# Side-chain replacements in a nanobody against a rhodanese-like protein

The target is a rhodanese-like domain-containing protein from Gammaproteobacteria: MKIIGDDDVVFVDVREAGEITKNGKIRGAVHVPRGVLEFQIDPSSSMHNDVFSSGKKIIFYCASGGRSMLAAGVAAEMGLSDPVFLEGGFKAWEKAGGAIDRESE

The starting binder is a nanobody of 117 residues: QVQLAESGGGLVQPGGSLRLSCSASGGIFGLDVLGWYRQAPGKQRELVASIVGVSPRFTNYADSVKGRFTISRDNVEKRVYLEMNNLKPEDTAVYYCNAYRNGTDYWGQGTQVTVSS

Modelled complex:
């Protein structure tokens, strides 16, 4: 029973790179640090990330939800369709046994 | 503010089925990570299954229940479910609905599932 296929949803991690190195990220997430988010959303920017022009449902997350709630607000103001954020962030995902990508050492 | 209530537990024979339900209030549905945990006497509470609120394909299961249990949600009724099939005596436990928000776990009161001949 799918309303949205696997290819139609993507997590966007707005944490700093050091947080990902330390704790990993949600499997398949695209990393877009909060400080450059607007540049990566803007299709005319040289920093544009194609995930934001892909038509996929964007779910922002950070460590616990605060940064990503604000990120979703900015994304909506910039024209993304129905961006949302993950309540409880990476911590909630990890605690619930969600799949995580970790950097190799 | 977040309140969870479980129902659907009971006594069932091995191989039987039960469907647990969790009603949620306090604005939980949407993009929360919701889960079912269980605790047998003398054991630690363990994760059984989890789901991200908007997509049923973002689910996770404990190895001991894969293929037998299915977590799902109903956005209209604001409920999360655990369908339990092919129940075994080792599934006997109190089952808890869970949400994690702002560093805090929220739990229901629990519902007893007993699998016994």
């Amino acid at each position: 029973m799918k309303i949205i296929g696997d290819d139609d949803v993507v997590f966007v991690d707005v944490r700093e790179a050091g947080e990902i190195t330390k704790n990993g990220k949600i499997r398949g997430a695209v990393h877009v640090p909060r400080g450059v988010l607007e540049f990566q959303i803007d299709p005319s920017s040289s920093m544009h990330n194609d995930v934001f022009s892909s038509g996929k449902k964007i779910i922002f997350y950070c460590a616990s939800g605060g940064r990503s709630m604000l990120a979703a607000g900015v994304a909506a103001e910039m024209g993304l369709s129905d961006p949302v954020f993950l309540e409880g962030g990476f911590k909630a995902w990890e605690k619930a046994g969600g799949a995580i990508d970790r950097e190799s050492e | 503010q977040v309140q969870l209530a479980e129902s659907g537990g009971g006594l069932v024979q091995p191989g039987g089925s039960l469907r647990l339900s969790c009603s949620a209030s306090g604005g939980i549905f949407g993009l929360d990570v919701l889960g079912w945990y269980r605790q047998a006497p003398g054991k630690q509470r363990e994760l059984v299954a989890s789901i991200v609120g908007v997509s049923p394909r973002f689910t996770n299961y404990a190895d001991s229940v894969k293929g037998r249990f299915t977590i799902s949600r109903d956005n209209v009724e604001k409920r999360v479910y655990l369908e339990m099939n092919n129940l075994k005596p080792e599934d006997t436990a109190v089952y808890y609905c869970n949400a994690y928000r702002n560093g805090t776990d929220y739990w229901g009161q629990g519902t007893q599932v007993t699998v016994s001949s």

Residues are numbered sequentially along each chain, not by an antibody scheme. All structures and binding effects here come from computation, and none has been measured.

The site on the target includes a helix carrying Lys91, Ala92, Trp93, Lys95 and Ala96, a loop running from Val84 to Gly88, and the strand residues Phe11 and Ile59. The nanobody meets it with its three binding loops, CDR1, CDR2 and CDR3, and some framework residues. Each variant is built on the current lead, the best design so far, and compared with it.

## Asp32 to Ala

If the binder's Asp32 is replaced by Ala, it is predicted to bind less strongly. This CDR1 residue rests against the target's Glu87, bringing like charges close together. Ala removes that repulsion, yet the variant cannot be confidently placed on the target, so its new contacts are unknown. The old contacts do not explain the loss.

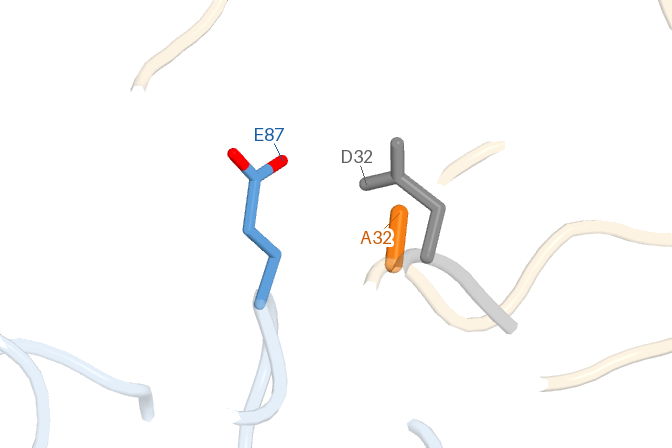
Asp32 to Ala beside the target's Glu87, with the old side chain gray, the new one orange and target residues blue. In every panel, a dashed line is a polar contact in that particular model; a bond that most other predictions lack is treated as absent in the text.

## Phe58 to Pro

Phe58 to Pro appears, in the model, to impair binding. The CDR2 ring lies against the target's Val9 and Phe11, and without it no reliable complex emerges. Pro offers much less hydrophobic surface and constrains the backbone, either of which could be responsible.

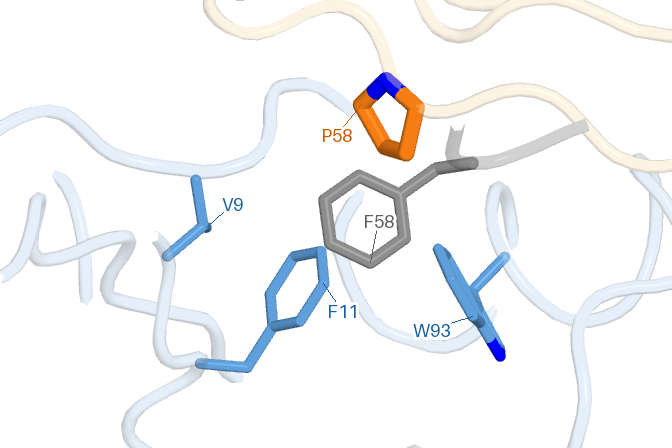
Phe58 to Pro, with the target's Val9, Phe11 and Trp93.

## Arg57 to Asn, Tyr100 to Glu and Arg101 to Tyr

The prediction places Arg57 to Asn, Tyr100 to Glu and Arg101 to Tyr together below the current lead. The binder's Arg57 (CDR2) and Arg101 (CDR3) form salt bridges with the target's Asp6 and Glu87, respectively, while Tyr100 (CDR3) covers the target's Lys91, Ala92 and Lys95. Both positive charges and that ring go at once, so the resulting uncertain placement cannot be blamed on any one replacement.

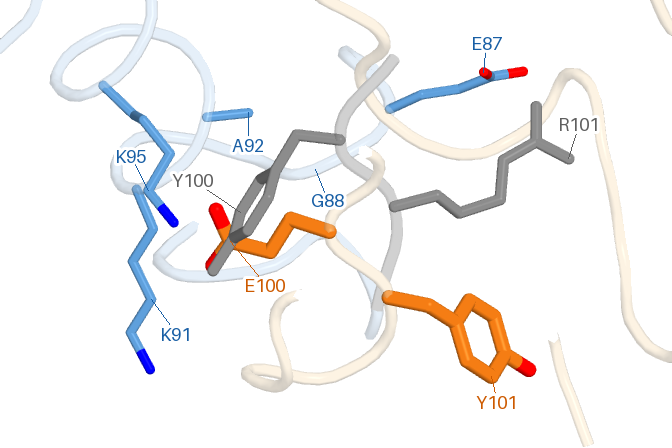
Tyr100 to Glu and Arg101 to Tyr, with the target's Glu87, Lys91, Ala92 and Lys95.

## Leu31 to Ile, Asp32 to Asn and Tyr100 to Gln

With Leu31 to Ile, Asp32 to Asn and Tyr100 to Gln, predicted binding strength seems lower than for the current lead. In CDR1, Leu31 touches the target's Ile59 and Val84 and makes a backbone hydrogen bond to Glu87. Ile branches closer to the backbone, Asn drops a charge, and Gln takes the ring off the target's helix. Any of these might underlie the poorly defined complex.

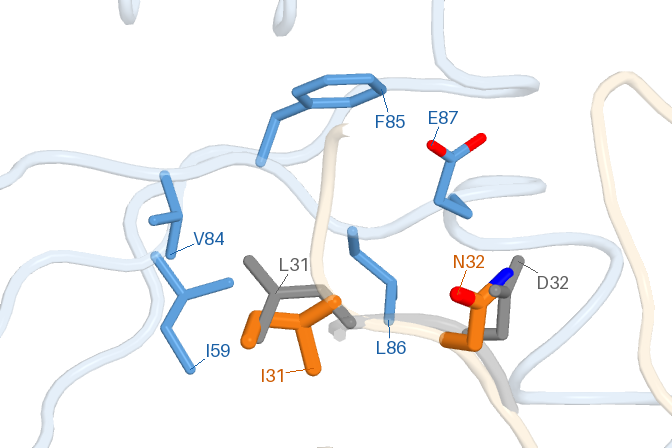
Leu31 to Ile and Asp32 to Asn, with the target's Ile59, Val84, Leu86 and Glu87.

## Asp105 to Arg

Asp105 to Arg seems to diminish predicted affinity. This CDR3 acid forms a salt bridge with the target's Lys95. The variant finds no dependable position, plausibly because reversing the charge turns an attraction into a repulsion.

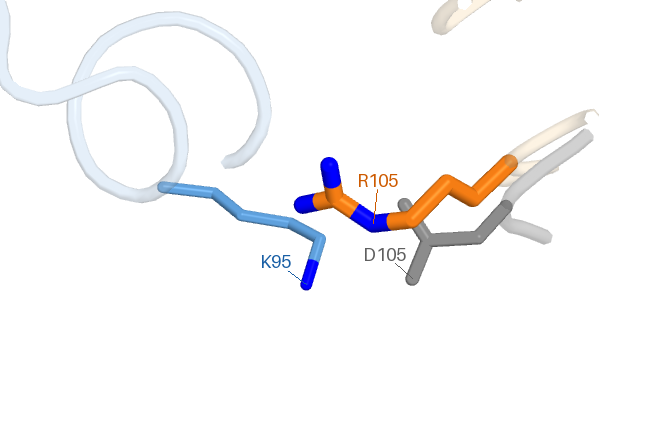
Asp105 to Arg near the target's Lys95, with the variant superimposed on the earlier design's pose.

## Asp32 to Thr

If the binder's Asp32 becomes Thr, it is expected to bind less strongly. Thr stays polar while removing the charge beside the target's Glu87, but the binding mode becomes uncertain, as with Ala. An apparently awkward charge pair is not necessarily an easy route to improvement.

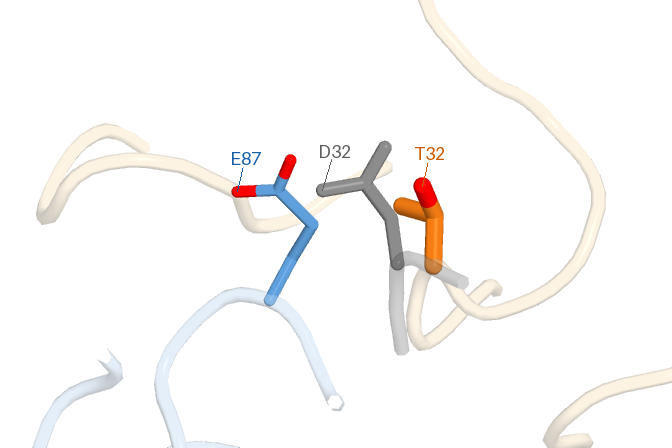
Asp32 to Thr beside the target's Glu87.

## Val33 to Thr

Val33 to Thr appears to impair modelled binding. This CDR1 side chain sits against the target's Leu86 and Ala92. Thr has nearly the same shape but exchanges a methyl for a hydroxyl, so the loss of a well-defined complex suggests that polarity is unwelcome here.

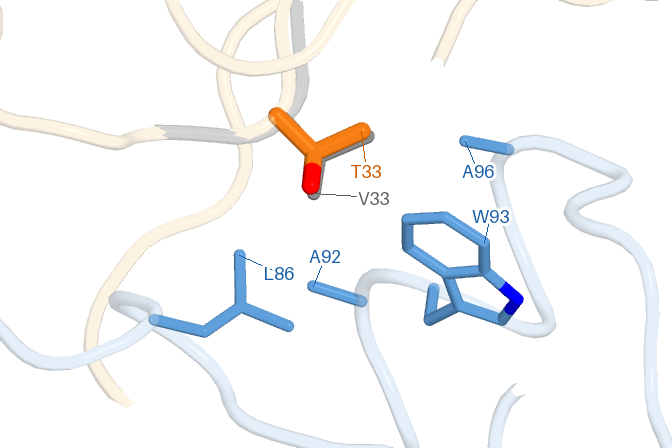
Val33 to Thr, with the target's Leu86, Ala92, Trp93 and Ala96.

## Val52 to His and Asp105 to Trp

Val52 to His with Asp105 to Trp is computed to fall below the current lead. In CDR2, Val52 rests on the target's Trp93, and His is both larger and more polar. The new Trp105, meanwhile, cannot form a salt bridge with the target's Lys95. Either change could explain why the model fails to settle on a placement.

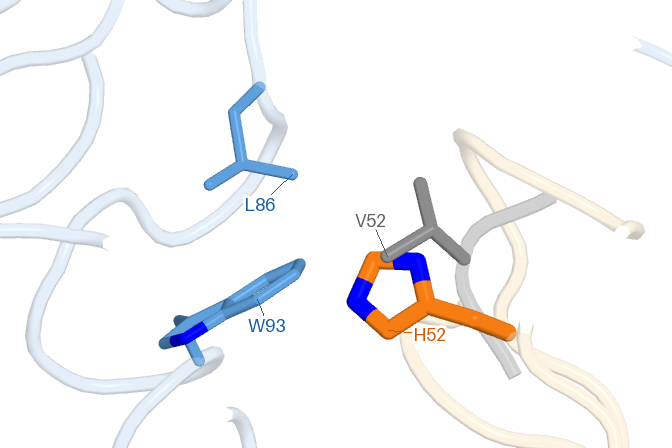
Val52 to His, with the target's Leu86 and Trp93.

## Val33 to Arg and Val52 to Trp

Expected binding strength for Val33 to Arg with Val52 to Trp is lower than for the current lead. The two valines lie against the target's Leu86, Ala92 and Trp93. No trustworthy complex forms with the replacements, perhaps because they crowd this nonpolar patch and bring a charge into it.

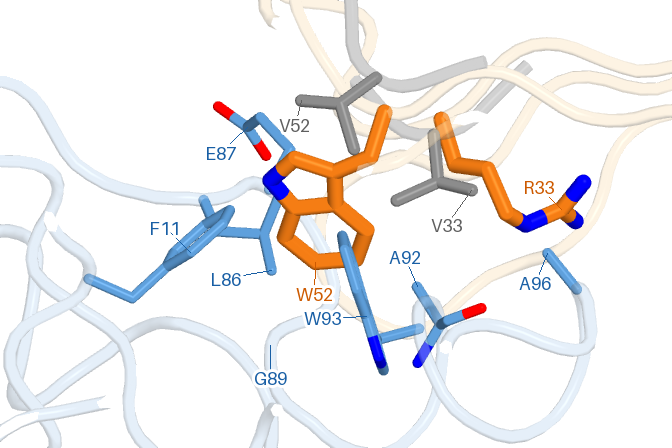
Val33 to Arg and Val52 to Trp near the target's Leu86, Ala92 and Trp93, with the variant superimposed on the earlier design's pose.

## Ser50 to Ala and Tyr100 to Leu

Ser50 to Ala with Tyr100 to Leu seems to reduce computed affinity. Ser50, in CDR2, hydrogen-bonds to the backbone of the target's Ala96, and Ala lacks the hydroxyl for this. Leu100 is hydrophobic but has no flat face to lay along the target's helix. The placement becomes unreliable, and the two effects cannot be separated.

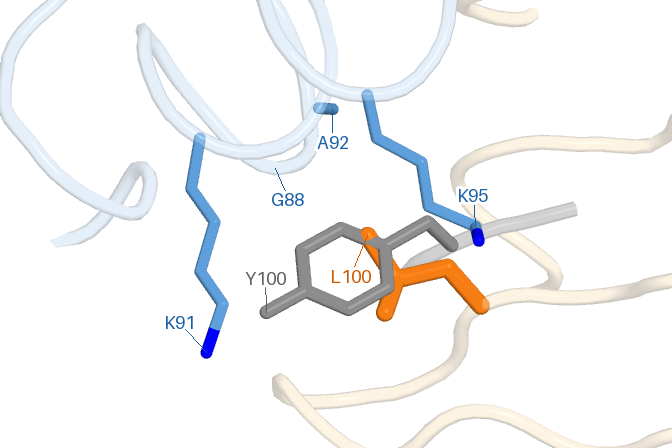
Tyr100 to Leu, with the target's Lys91, Ala92 and Lys95.

## Asp32 to Arg, Pro56 to Lys and Phe58 to Trp

A binder carrying Asp32 to Arg, Pro56 to Lys and Phe58 to Trp is predicted to bind less strongly. Arg32 could in principle pair with the target's Glu87, but no convincing complex appears. Pro56, in CDR2, has no steady contact to lose, though it may shape the loop, and Trp58 may be too large for the spot by the target's Val9 and Phe11.

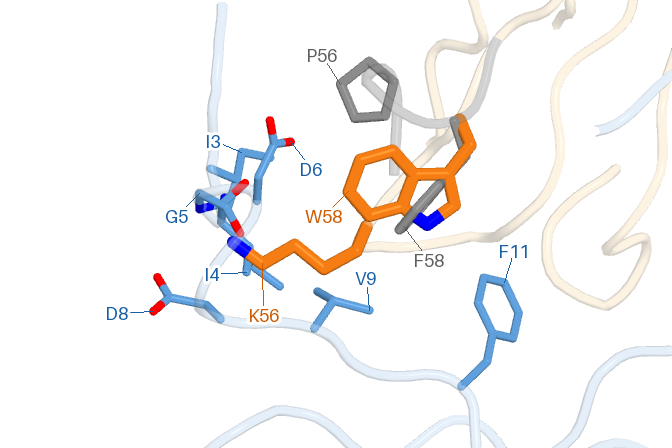
Pro56 to Lys and Phe58 to Trp near the target's Asp6, Val9 and Phe11, with the variant superimposed on the earlier design's pose.

## Ser50 to Gly and Asn102 to Arg

Ser50 to Gly with Asn102 to Arg appears to weaken predicted binding, leaving the nanobody's position unresolved. Asn102, in CDR3, only grazes the target's Ser64, whereas Gly50 gives up the hydroxyl that bonds to the target's Ala96. That makes position 50 the likelier cause, although it is not changed alone.

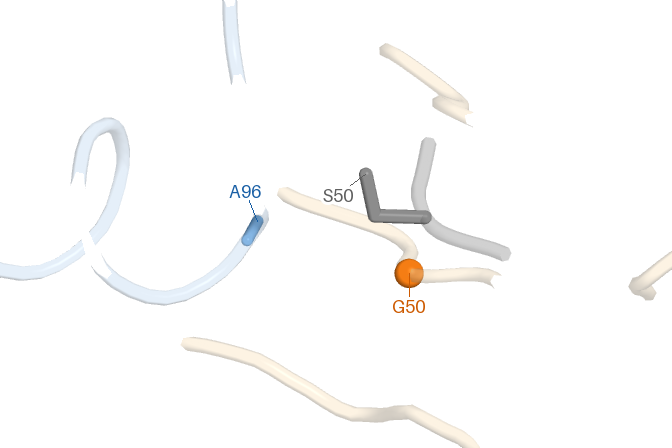
Ser50 to Gly beside the target's Ala96.

## Val52 to Ser

The calculation places Val52 to Ser below the current lead. Ser offers the target's Trp93 a smaller, polar partner, and the complex is no longer well defined. Taken with the His and Trp variants, this suggests that position 52 suits a compact hydrophobic side chain.

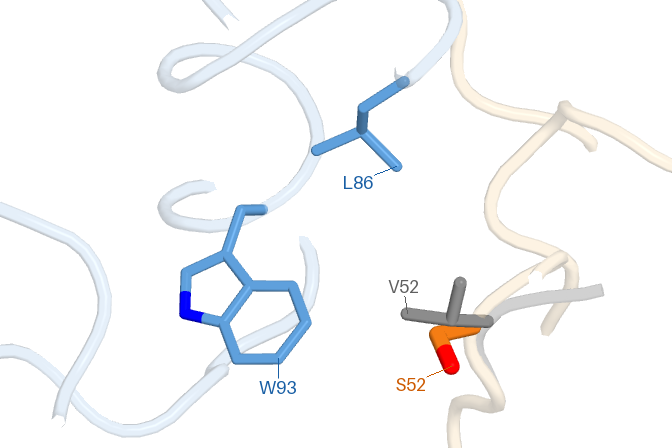
Val52 to Ser near the target's Leu86 and Trp93, with the variant superimposed on the earlier design's pose.

## Val54 to Arg

Predicted binding strength for Val54 to Arg is far higher than for the current lead. In CDR2, Val54 only brushes the target's Ile59. The long, positive Arg instead lies against the target's Glu87 and forms a salt bridge with it, and the nanobody shifts on the site.

The binder's Val33 leaves the target's Leu86 and gains Lys95 and Ala96. The binder's Asp32 moves from the target's Glu87 to Gly88, and the backbone bond from the binder's Leu31 to Glu87 disappears. The gain probably reflects both the new charge pair and this reseating. This variant becomes the current lead.

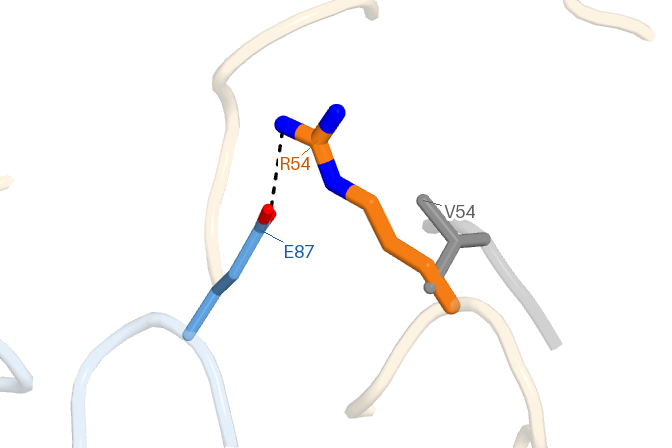
Val54 to Arg beside the target's Glu87, with the earlier binder superimposed on the variant's pose.

## Ser55 to Thr, Phe58 to Ile and Asn102 to Asp

Ser55 to Thr, Phe58 to Ile and Asn102 to Asp together seem to diminish predicted affinity sharply. Phe58 now spans the target's Ile3, Phe11, Ile59 and Trp93, whereas Ile keeps only Phe11 and Trp93. Position 55, in CDR2, trades faint contact with the target's Lys57 and Val84 for faint contact with Phe85, and position 102 has no steady partner either way. The binder's Pro56 does gain the target's Val84. Reduced packing at 58 is the most plausible cause, though it is not isolated.

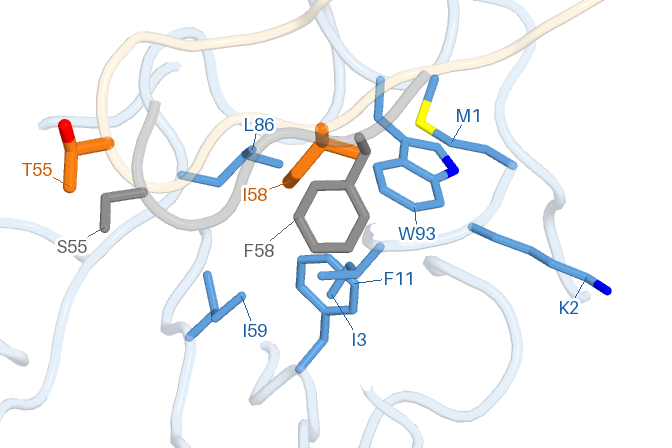
Ser55 to Thr and Phe58 to Ile, with the target's Ile3, Phe11, Ile59 and Trp93.

## Pro56 to Val and Arg57 to Ser

If the binder receives Pro56 to Val and Arg57 to Ser, it is expected to bind more strongly. Val rests on the target's Ile59, as Pro did. The binder's Arg57 no longer has its original salt bridge, and neither it nor Ser touches the target steadily. Elsewhere, the binder's Asp32 regains contact with the target's Glu87. These contacts do not clearly explain the gain, though removing Pro may let CDR2 relax. Both replacements are carried forward.

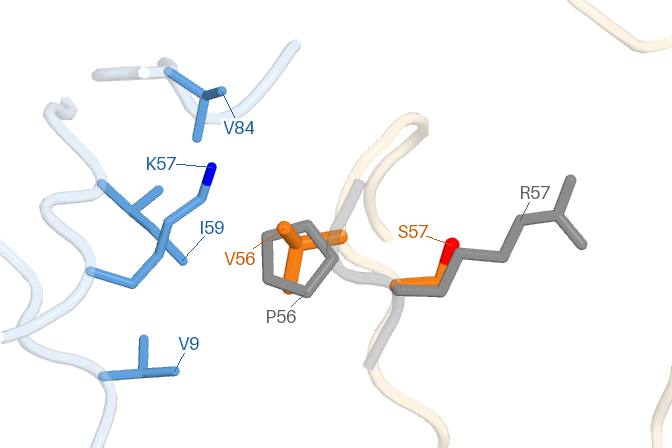
Pro56 to Val and Arg57 to Ser, with the target's Val9, Lys57, Ile59 and Val84.

## Asp32 to Tyr and Ser50 to Ile

Asp32 to Tyr with Ser50 to Ile appears to impair modelled binding severely. Asp32 fits against the target's Glu87 and Gly88, and Ser50 bonds to the backbone of the target's Ala96. Both replacements add bulk at close contacts, and Ile also removes the hydroxyl, which may be why no credible placement remains.

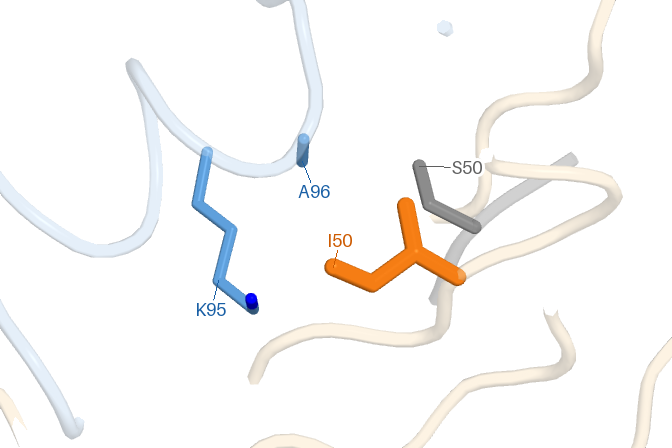
Ser50 to Ile, with the target's Lys95 and Ala96.

## Leu31 to Phe, Tyr100 to Trp and Gly103 to Asp

The prediction places Leu31 to Phe, Tyr100 to Trp and Gly103 to Asp together above the current lead. Tyr100 now covers only the target's Ala92 and Lys95, and the broader Trp ring reaches Lys91 as well. Gly103, in CDR3, has no steady contact, but Asp forms a salt bridge with that same Lys91. Lysine suits both partners, offering a hydrocarbon stem to the ring and a positive tip to the acid.

Neither Leu nor Phe at 31 steadily touches the target, and the binder's Val56 loses the target's Ile59. The CDR3 changes probably drive the gain, but their shares are unknown. All three replacements are kept.

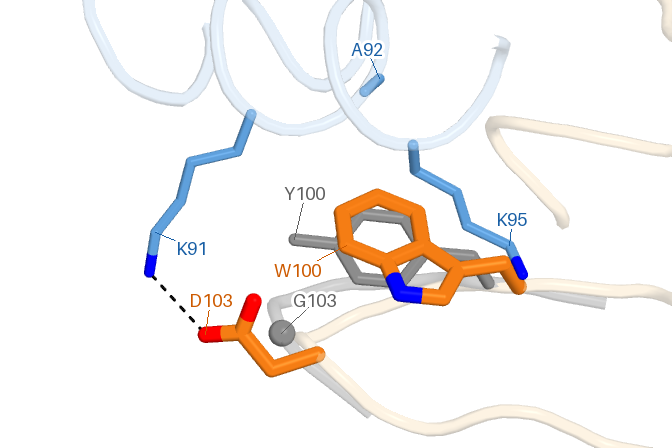
Tyr100 to Trp and Gly103 to Asp, with the target's Lys91, Ala92 and Lys95.

## Asp32 to Asn and Phe58 to Leu

With Asp32 to Asn and Phe58 to Leu, computed binding strength is lower than for the current lead. Asn keeps the contacts with the target's Glu87 and Gly88. Leu holds on to the target's Phe11 but loses Ile59 and Trp93, while the binder's framework Asn60 gains a hydrogen bond to the backbone of the target's Gly97. As with Ile, a side chain smaller than Phe seems unable to span the patch, although Asn32 may also contribute.

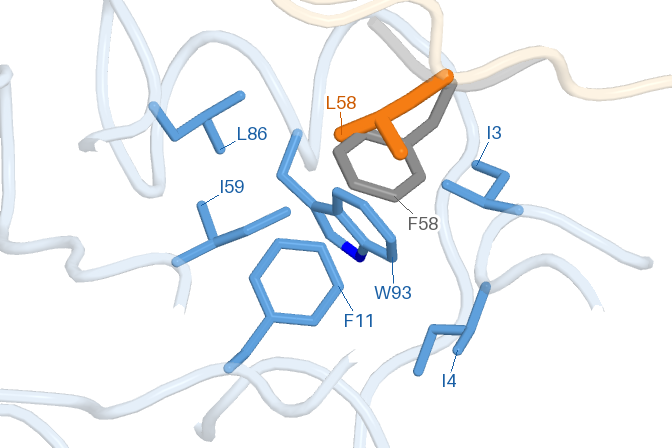
Phe58 to Leu, with the target's Phe11, Ile59 and Trp93.

## The final design and what the target favors

The best design overall is: QVQLAESGGGLVQPGGSLRLSCSASGGIFGFDVLGWYRQAPGKQRELVASIVGRSVSFTNYADSVKGRFTISRDNVEKRVYLEMNNLKPEDTAVYYCNAWRNDTDYWGQGTQVTVSS

It carries Leu31 to Phe, Val54 to Arg, Pro56 to Val, Arg57 to Ser, Tyr100 to Trp and Gly103 to Asp. Its interface is confidently modelled, and it is predicted to bind far better than the starting nanobody.

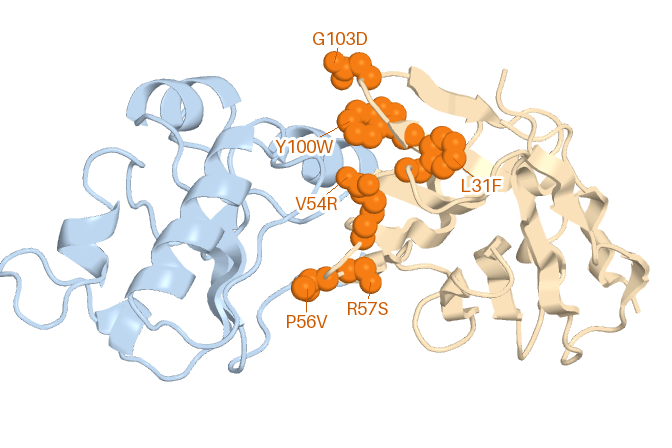
The whole final complex, with the target pale blue, the binder pale orange and the side chains that differ from the start as orange spheres.

Along the target's helix, the predictions favor a broad aromatic ring at binder position 100, with acids at 103 and 105 pairing with the target's Lys91 and Lys95. The binder's Tyr37 and Asn98 also hydrogen-bond to that Lys95, while its Ser50 and Asn60 bond to the backbone of the target's Ala96.

For the nonpolar surface, they favor compact valines at binder positions 33 and 52, against the target's Ala92 and Ala96 and, for 52, Trp93. Phe at 58 spans the target's Phe11, Ile59 and Trp93. At the target's Glu87 they favor Arg at binder position 54, the clearest single gain. In the final model it engages Glu87 through packing and a backbone hydrogen bond, without the earlier salt bridge, and the binder's Ser55 adds further hydrogen bonds.

The predictions argue against polar or bulky residues at binder positions 33 and 52, a positive charge at 105, and loss of the ring at 100 or the hydroxyl at 50, though several of these lessons rest on combined replacements. They also favor leaving the binder's Phe58 and Asp32 alone: every variant that changes either fares worse, even though Asp32 sits beside a like charge.